# Mutating an antibody Fv against yeast glutaredoxin-5

The target was mitochondrial monothiol glutaredoxin-5 from Saccharomyces cerevisiae.

Target sequence: LSTEIRKAIEDAIESAPVVLFMKGTPEFPKCGFSRATIGLLGNQGVDPAKFAAYNVLEDPELREGIKEFSEWPTIPQLYVNKEFIGGCDVITSMARSGELADLLEEAQALVPEEEEETKDR

Starting Fv, numbered sequentially along each chain: VH: EVQLVQSGAEVKKPGESLKISCKGSGYDSDIPIVGWVRQMPGKGLEWMGMIMLSRGYAYYSEKFKVQVTISADKSISTAYLQWSSLKASDTAMYYCARYKKEGPEYREYWGQGTLVTVSS VL: DIVMTQTPLSLSVTPGQPASISCRSSQSLDDDDDDTLLHWYLQKPGQSPQLLIYEASNRASGVPDRFSGSGSGTDFTLKISRVEAEDVGVYYCMQLLKVPYTFGQGTKVEIK

Folding the sequences together gives this model.
């Protein structure tokens, strides 16, 4: 992994508390795994101001470099506070167990929610 | 040379605890992700789970989720597989493995295996 | 769980002759991704498994060109163009598309 590509990845991971390397964009994902991962993050209530996505299809060096950097062979790849969390399979499992919500809450990356006990409607 | 070095063979009785190790050594000893594979005597390969050493998060095949604990110590590049109470059915060879990509090259490294024998 | 089924389970080959091993998955290993997450491994007698083919058709580093992989969807094939004595062992296919990752039952290759 070249010094230049490693630095670019490190800069990307630092660009937001929650960073996703994916195929396509959050609005137009290009593969089922990337689409599923974006959906899981959305369902958890990730704050758009705390989230950045990087489309690896437009950057072949990034696409191959991120696999070398994380030593994880597939896309998508999720990072939270600069730590690699996993790909689609892992994130799906964490969503089911509640671990993903806990991780995102610790990272202060969730949209503030309405109080659950309030009946002001 | 990159190697995964596993702890030595174990002979145990049912009900005893056991922790076996898989340590990265050689050229590249920083191992972010390690998988574990079981091979029962005369049988094929079974994926047990994996661990991300940097976070210590382990992910299990459902079959093994309550049977073993996968853990790690990233300061010494070591992953562990642990039983709190062994059964005779835990008798098997256990392998650790990792993926590594160096430029275009895809590589996997496997430990030499740890034979665990549990006899009643 | 994705079930991986290998045929034959055993194969006896005269040295220098070709061999072919089939692997079938219970569901497609093709996804929207351009990667097919199926690998082939060889376990020689008394040794750890070693990667032969990754992503259905790519030879791993150091693997001789007499080994080739092909296939897509649910049907995959490993071919050895000329079997040598060193090729003896058990061959496994493995899917890495969905957890839990799963192996085929293995195909034992012997020299007669």
């Amino acid at each position: 992994l070249s010094t230049e590509i490693r630095k670019a990845i490190e800069d990307a991971i630092e660009s937001a508390p929650v960073v996703l390397f994916m195929k396509g964009t959050p609005e137009f994902p290009k593969c089922g795994f990337s689409r599923a991962t974006i959906g899981l993050l959305g369902n958890q209530g990730v704050d758009p101001a705390k989230f950045a996505a990087y489309n690896v299809l437009e950057d072949p060096e990034l696409r191959e470099g991120i696999k070398e950097f994380s030593e994880w062979p597939t896309i998508p790849q999720l990072y939270v506070n600069k730590e690699f969390i996993g790909g689609c399979d892992v994130i799906t499992s964490m969503a089911r167990s509640g671990e993903l919500a806990d991780l995102l809450e610790e990272a202060q990356a969730l949209v503030p929610e309405e109080e659950e006990e309030t009946k002001d409607r | 040379e990159v190697q995964l070095v596993q702890s030595g063979a174990e002979v145990k009785k049912p009900g005893e605890s056991l922790k076996i190790s898989c340590k990265g050594s050689g050229y590249d000893s920083d191992i972010p992700i390690v998988g574990w594979v079981r091979q029962m005597p005369g049988k094929g390969l079974e994926w047990m789970g994996m661990i991300m050493l940097s976070r210590g998060y382990a992910y299990y095949s459902e079959k093994f989720k309550v049977q073993v604990t996968i853990s790690a110590d990233k300061s010494i590049s070591t992953a562990y597989l642990q039983w709190s109470s062994l059964k005779a059915s835990d008798t098997a060879m256990y392998y650790c493995a990792r993926y590594k990509k160096e430029g275009p090259e895809y590589r996997e490294y496997w430990g030499q295996g740890t034979l665990v024998t549990v006899s009643s | 769980d994705i079930v991986m089924t290998q045929t034959p389970l055993s194969l006896s080959v005269t040295p220098g002759q070709p061999a072919s091993i089939s692997c079938r998955s219970s569901q497609s290993l093709d996804d929207d991704d351009d990667d097919t997450l199926l690998h082939w491994y060889l376990q020689k007698p008394g040794q750890s498994p070693q990667l032969l083919i990754y992503e259905a058709s790519n030879r791993a580093s150091g693997v001789p060109d007499r080994f080739s992989g092909s296939g897509s969807g649910t049907d995959f094939t490993l071919k050895i163009s000329r079997v040598e004595a060193e090729d003896v062992g058990v061959y496994y296919c493995m899917q890495l598309l969905k957890v839990p990752y799963t192996f085929g039952q293995g195909t034992k290759v012997e020299i007669k």

All structures and binding effects described here were computed, not measured.

## Mutant 1

Heavy-chain E102N with light-chain D34Y and K98H left predicted binding unchanged. The histidine lay against target F33 and hydrogen-bonded to target D89, which the lysine had only grazed, while the other two positions stayed peripheral. The added contacts brought no net benefit, and the starting design remained the parent.

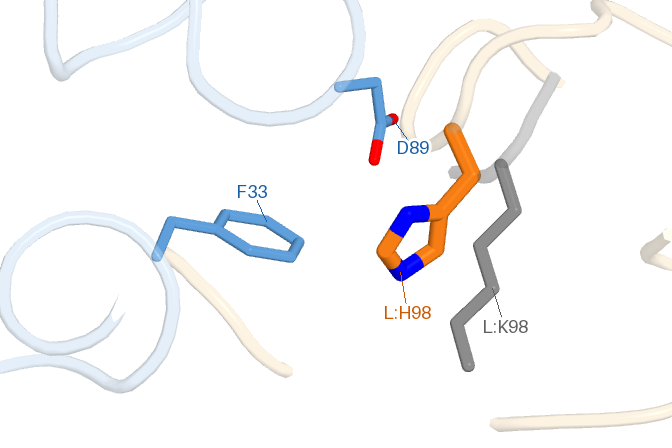
Light-chain K98H near target F33 and D89, with the old side chain gray, the new one orange and target residues blue. Here and below, any dashes link polar atoms that lie close in one sampled model; only those that persist from model to model count as bonds in the text.

## Mutant 2

Light-chain Y101W was expected to enhance affinity slightly. The tyrosine had scarcely reached target W72, whereas tryptophan packed against both W72 and P73. Its larger ring probably covered this hydrophobic patch more fully. The mutant became the parent.

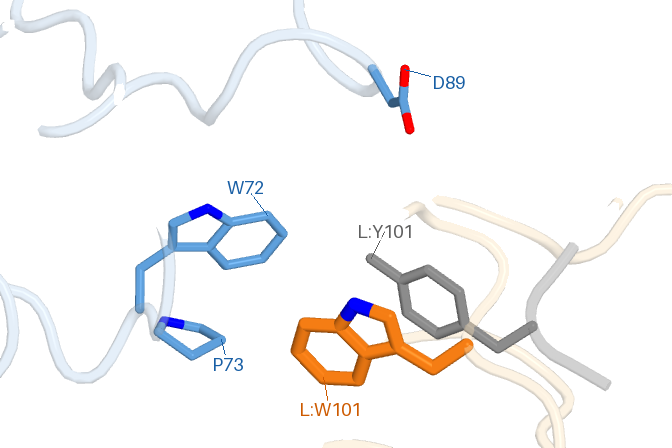
Light-chain Y101W with target W72, P73 and D89.

## Mutant 3

Heavy-chain R98Y was predicted to bind about as well as the parent. A salt bridge to target E71 gave way to a hydrogen bond and packing with the same residue, and heavy-chain S29 also bonded to it. The exchange appeared even and was not kept.

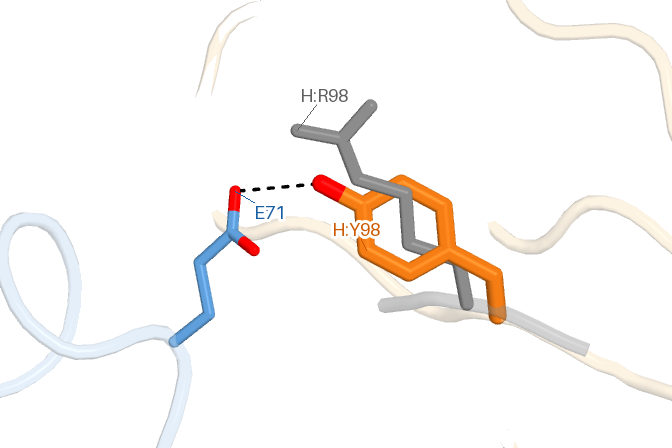
Heavy-chain R98Y beside target E71.

## Mutant 4

With heavy-chain I33R and P104T and light-chain V99L, predicted binding improved. Arginine preserved the isoleucine's packing against target W72 and added a hydrogen bond to the target E71 backbone, as its long stem and polar tip allow. Heavy-chain position 104 stayed off the target, and the leucine repeated the valine's contacts with target W72 and D89.

Arginine was the likeliest contributor, although it was not introduced alone. All three mutations were carried forward.

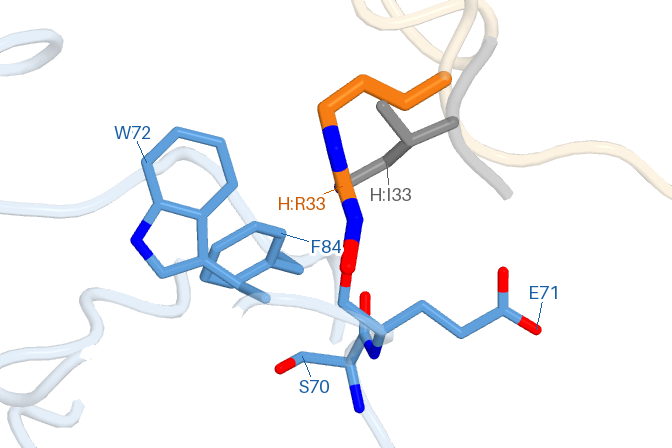
Heavy-chain I33R among target S70, E71, W72 and F84.

## Mutant 5

Heavy-chain R55Y and Y99N with light-chain L99Y were expected to reduce affinity greatly. R55Y traded salt bridges to target E83 and E106 for contacts with I85. Y99N gave up packing across target E71, W72 and P73 and two backbone hydrogen bonds, while L99Y lost its contact with W72. These losses may have added up, and the parent was retained.

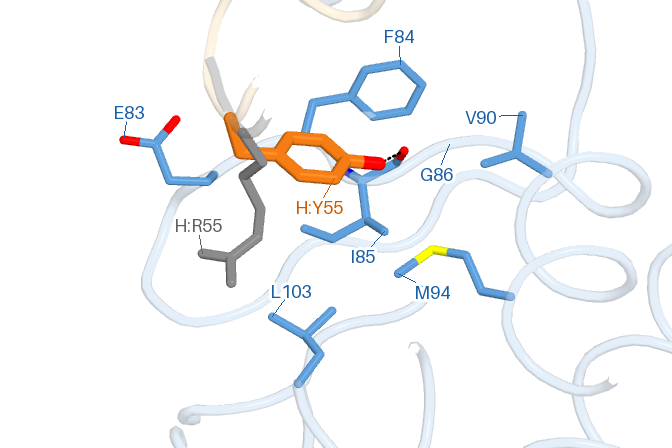
Heavy-chain R55Y near target E83, F84 and I85.

## Mutant 6

Heavy-chain P32K made no appreciable difference to predicted binding and was dropped. Lysine still packed against target E71 and added a hydrogen bond through its own backbone. Heavy-chain R33, however, lost its bond to that residue, perhaps cancelling the gain.

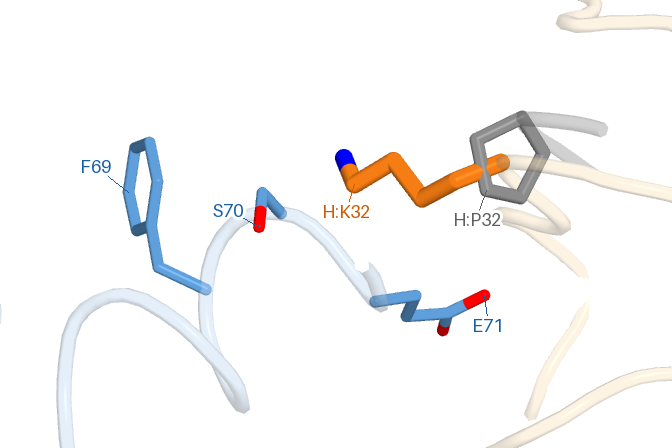
Heavy-chain P32K with target F69, S70 and E71.

## Mutant 7

The mutant carrying heavy-chain Y99D and light-chain D31T and W101Y was predicted to bind worse. Y99D and W101Y removed ring packing against target W72 and P73, and D31T exchanged a salt bridge to target K23 for contact with F33. The Fv also shifted on the target, making the effects hard to separate. None was kept.

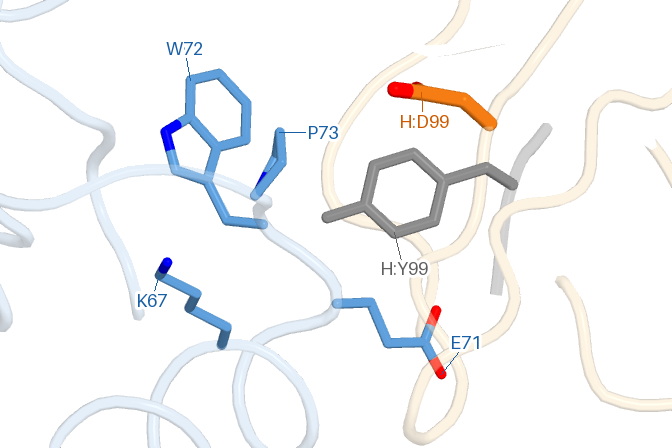
Heavy-chain Y99D near target K67, E71, W72 and P73.

## Mutant 8

Heavy-chain P32R, M50R and E102K sharply reduced predicted binding and were discarded. In the parent, the proline had rested against target E71 and the methionine against W72, while the glutamate brushed E68. The mutant could not be placed reliably, so its contacts were unknown. Crowding a charge into the methionine's nonpolar site was one possible cause.

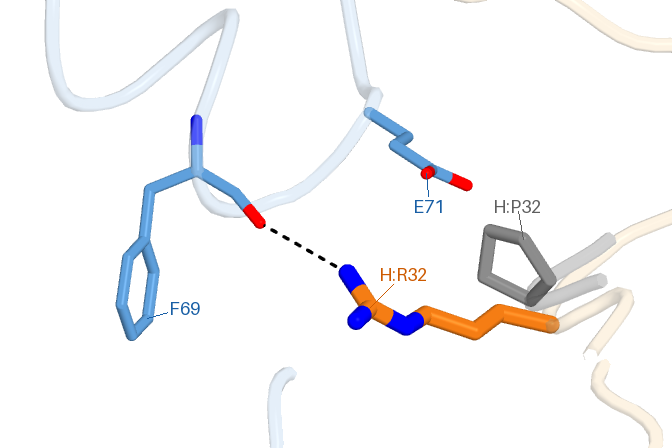
Heavy-chain P32R with target F69 and E71.

## Mutant 9

Heavy-chain M52I with light-chain D31W and L37K was expected to reduce affinity. Isoleucine added contact with target V90, but D31W sacrificed the salt bridge to target K23 for packing against G32 and F33. The new lysine bonded to the target P73 backbone yet sat near target K67, where repulsion may have outweighed the gains. The parent stayed.

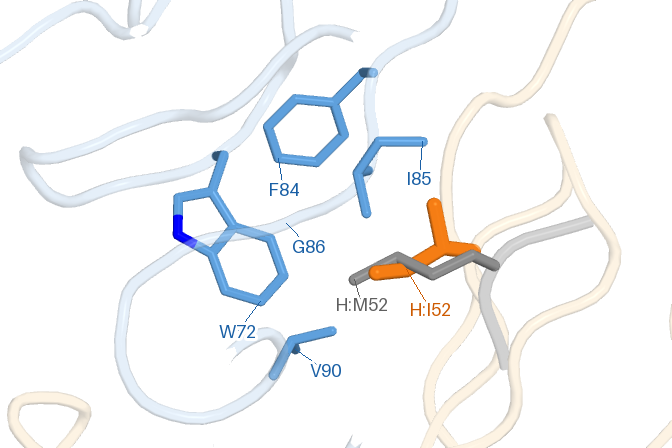
Heavy-chain M52I among target W72, F84 and V90.

## Mutant 10

Heavy-chain M52F, S54K and E102G gave a mutant predicted to bind far better. Phenylalanine kept the methionine's contacts with target W72 and F84 and also reached V90. Lysine lay against target E83, which serine had hardly touched, and position 102 remained marginal. Heavy-chain R55 lost its salt bridge to target E106 but bonded to the backbone of target F84 and I85.

An aromatic ring among aromatic neighbours, and a positive charge near an acid, plausibly suited this surface, though no mutation was isolated. All three entered the parent.

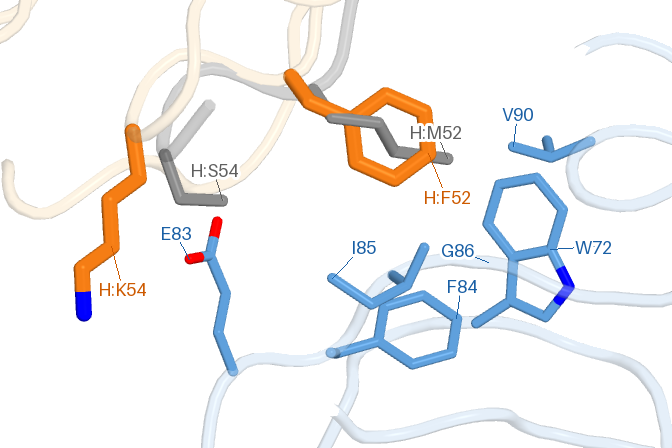
Heavy-chain M52F and S54K with target W72, E83, F84 and V90.

## Mutant 11

Heavy-chain R33D alone greatly reduced predicted binding. Arginine had bonded to the backbone of target S70 and E71 and packed against W72 and F84. Aspartate did none of this, probably being too short and poorly suited to backbone carbonyls and the acidic E71. Arginine was retained.

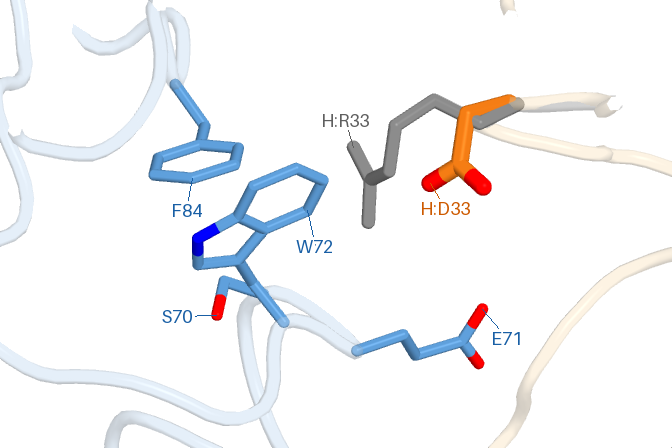
Heavy-chain R33D near target S70, E71, W72 and F84.

## Mutant 12

With heavy-chain R33I and R55T and light-chain D34G, predicted binding was reduced. Isoleucine still packed against target W72 and F84, but both arginines' hydrogen bonds to the target backbone disappeared. Glycine also forfeited salt bridges to target K23, R63 and K67. These polar losses probably mattered together, and the mutant was set aside.

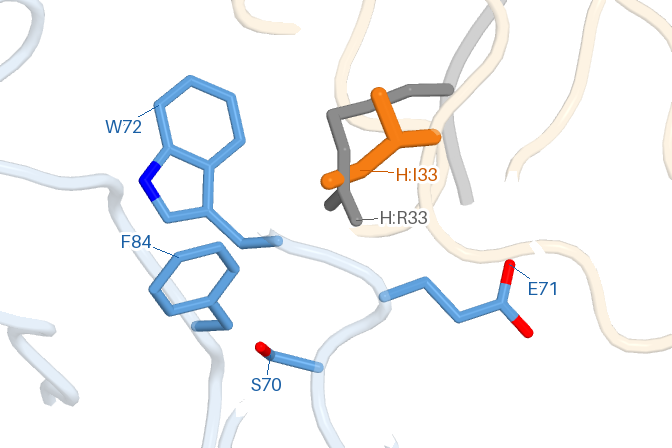
Heavy-chain R33I with target S70, E71, W72 and F84.

## Mutant 13

Light-chain D31Y was not expected to alter affinity. In place of a salt bridge to target K23, tyrosine packed against target F33 and T74 and bonded to the I75 backbone. The two chemistries seemed to serve equally well, and the parent kept aspartate.

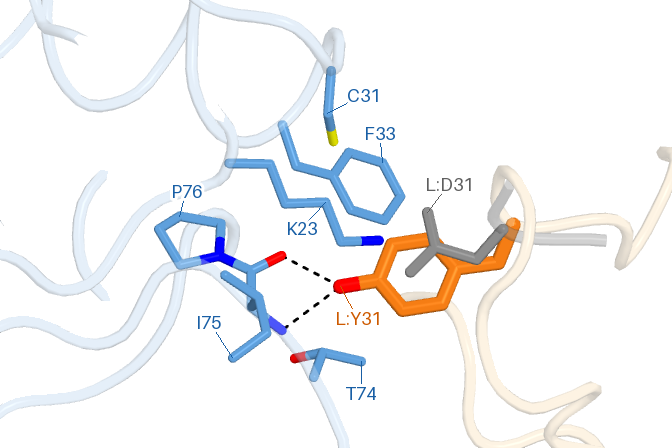
Light-chain D31Y among target K23, F33, T74 and I75.

## Mutant 14

Heavy-chain R55H and Y99H with light-chain D34Q slightly reduced predicted binding and were not adopted. Y99H lost the packing across target E71, W72 and P73, and D34Q lost its salt bridges. R55H preserved contact with target E83 and the bond to the I85 backbone, which may have limited the cost.

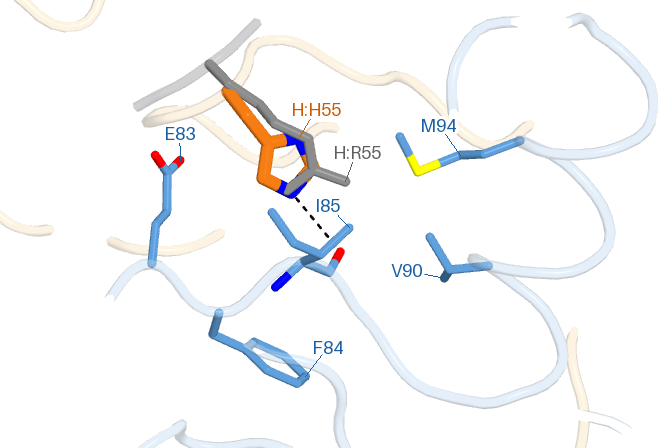
Heavy-chain R55H beside target E83, F84 and I85.

## Mutant 15

Combining heavy-chain P32K, R33I and R55T was expected to reduce affinity. Lysine spread across target F69, S70 and E71, but the arginines' backbone bonds were again lost, along with packing against target E83, F84 and I85. The lysine apparently could not compensate, and the parent stood.

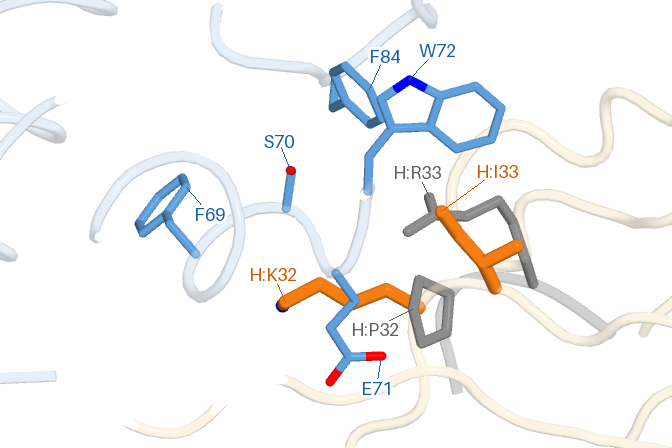
Heavy-chain R33I and P32K with target F69, S70, E71 and W72.

## Mutant 16

After heavy-chain Y99N, K101P and G103T, predicted binding was unchanged. The tyrosine's packing and the lysine's salt bridge to target E64 vanished. However, proline settled against target K67 and E71, and threonine contacted E64 and added a hydrogen bond to E68, possibly balancing the losses. The mutations were not carried forward.

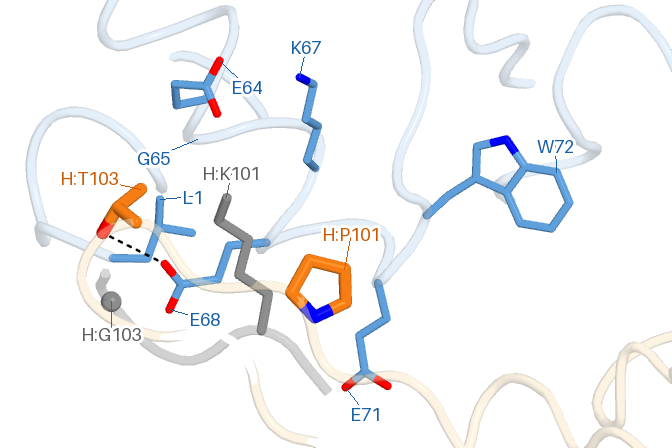
Heavy-chain K101P and G103T near target E64, K67, E68 and E71.

## Mutant 17

The mutant with heavy-chain R33I, R55T and Y99Q was predicted to bind much like the parent, which it did not replace. It lost the arginines' backbone bonds and the tyrosine's packing, gaining only a contact between light-chain D33 and target R63. The contacts did not explain why it fared better than mutants 12 and 15.

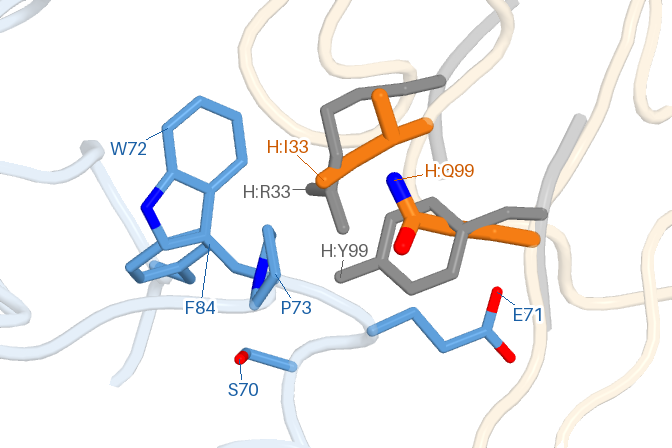
Heavy-chain R33I and Y99Q with target E71, W72, P73 and F84.

## Mutant 18

Heavy-chain R55T and Y99N with light-chain D32S reduced predicted binding and were not kept. Threonine only skimmed target F84 and I85, and asparagine no longer covered target W72 and P73. A new bond from the serine's backbone to target K23 was apparently too little to offset this.

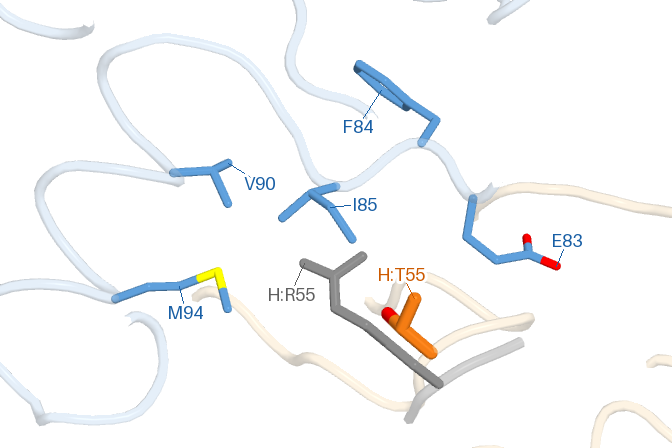
Heavy-chain R55T near target E83, F84 and I85.

## The final design and what the target favored

Mutant 10 was the best overall and was predicted to bind far better than the start. It carried heavy-chain I33R, M52F, S54K, E102G and P104T, and light-chain V99L and Y101W.

Final Fv: VH: EVQLVQSGAEVKKPGESLKISCKGSGYDSDIPRVGWVRQMPGKGLEWMGMIFLKRGYAYYSEKFKVQVTISADKSISTAYLQWSSLKASDTAMYYCARYKKGGTEYREYWGQGTLVTVSS VL: DIVMTQTPLSLSVTPGQPASISCRSSQSLDDDDDDTLLHWYLQKPGQSPQLLIYEASNRASGVPDRFSGSGSGTDFTLKISRVEAEDVGVYYCMQLLKLPWTFGQGTKVEIK

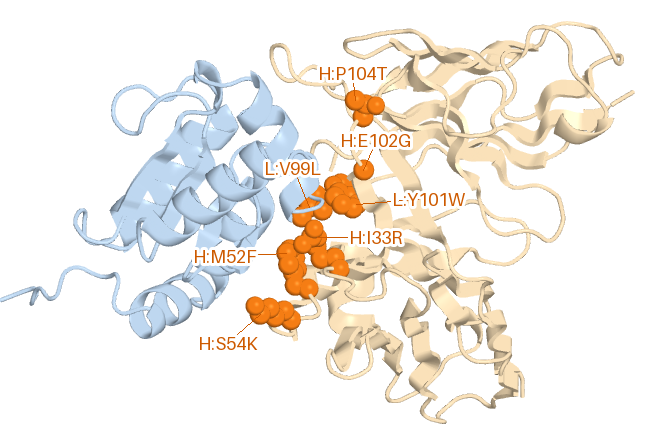
The final complex, with the target pale blue, the binder pale orange and side chains that differ from the start as orange spheres.

The predictions favored large nonpolar side chains around target W72, P73, F84 and V90, supplied by heavy-chain M50, F52 and Y99 and light-chain W101. They also favored long, basic side chains: heavy-chain R33 at the backbone of target S70 and E71, and heavy-chain K54 and R55 along target E83 to I85. Light-chain aspartates 31, 33 and 34 complemented target K23, R63 and K67, although tyrosine served equally at light-chain 31.

The clearest thing to avoid was aspartate at heavy-chain 33. On weaker evidence from combined mutations, the predictions disfavored positive charge at heavy-chain 50 or light-chain 37. Replacing heavy-chain R55 or Y99 usually, but not always, accompanied reduced predicted binding.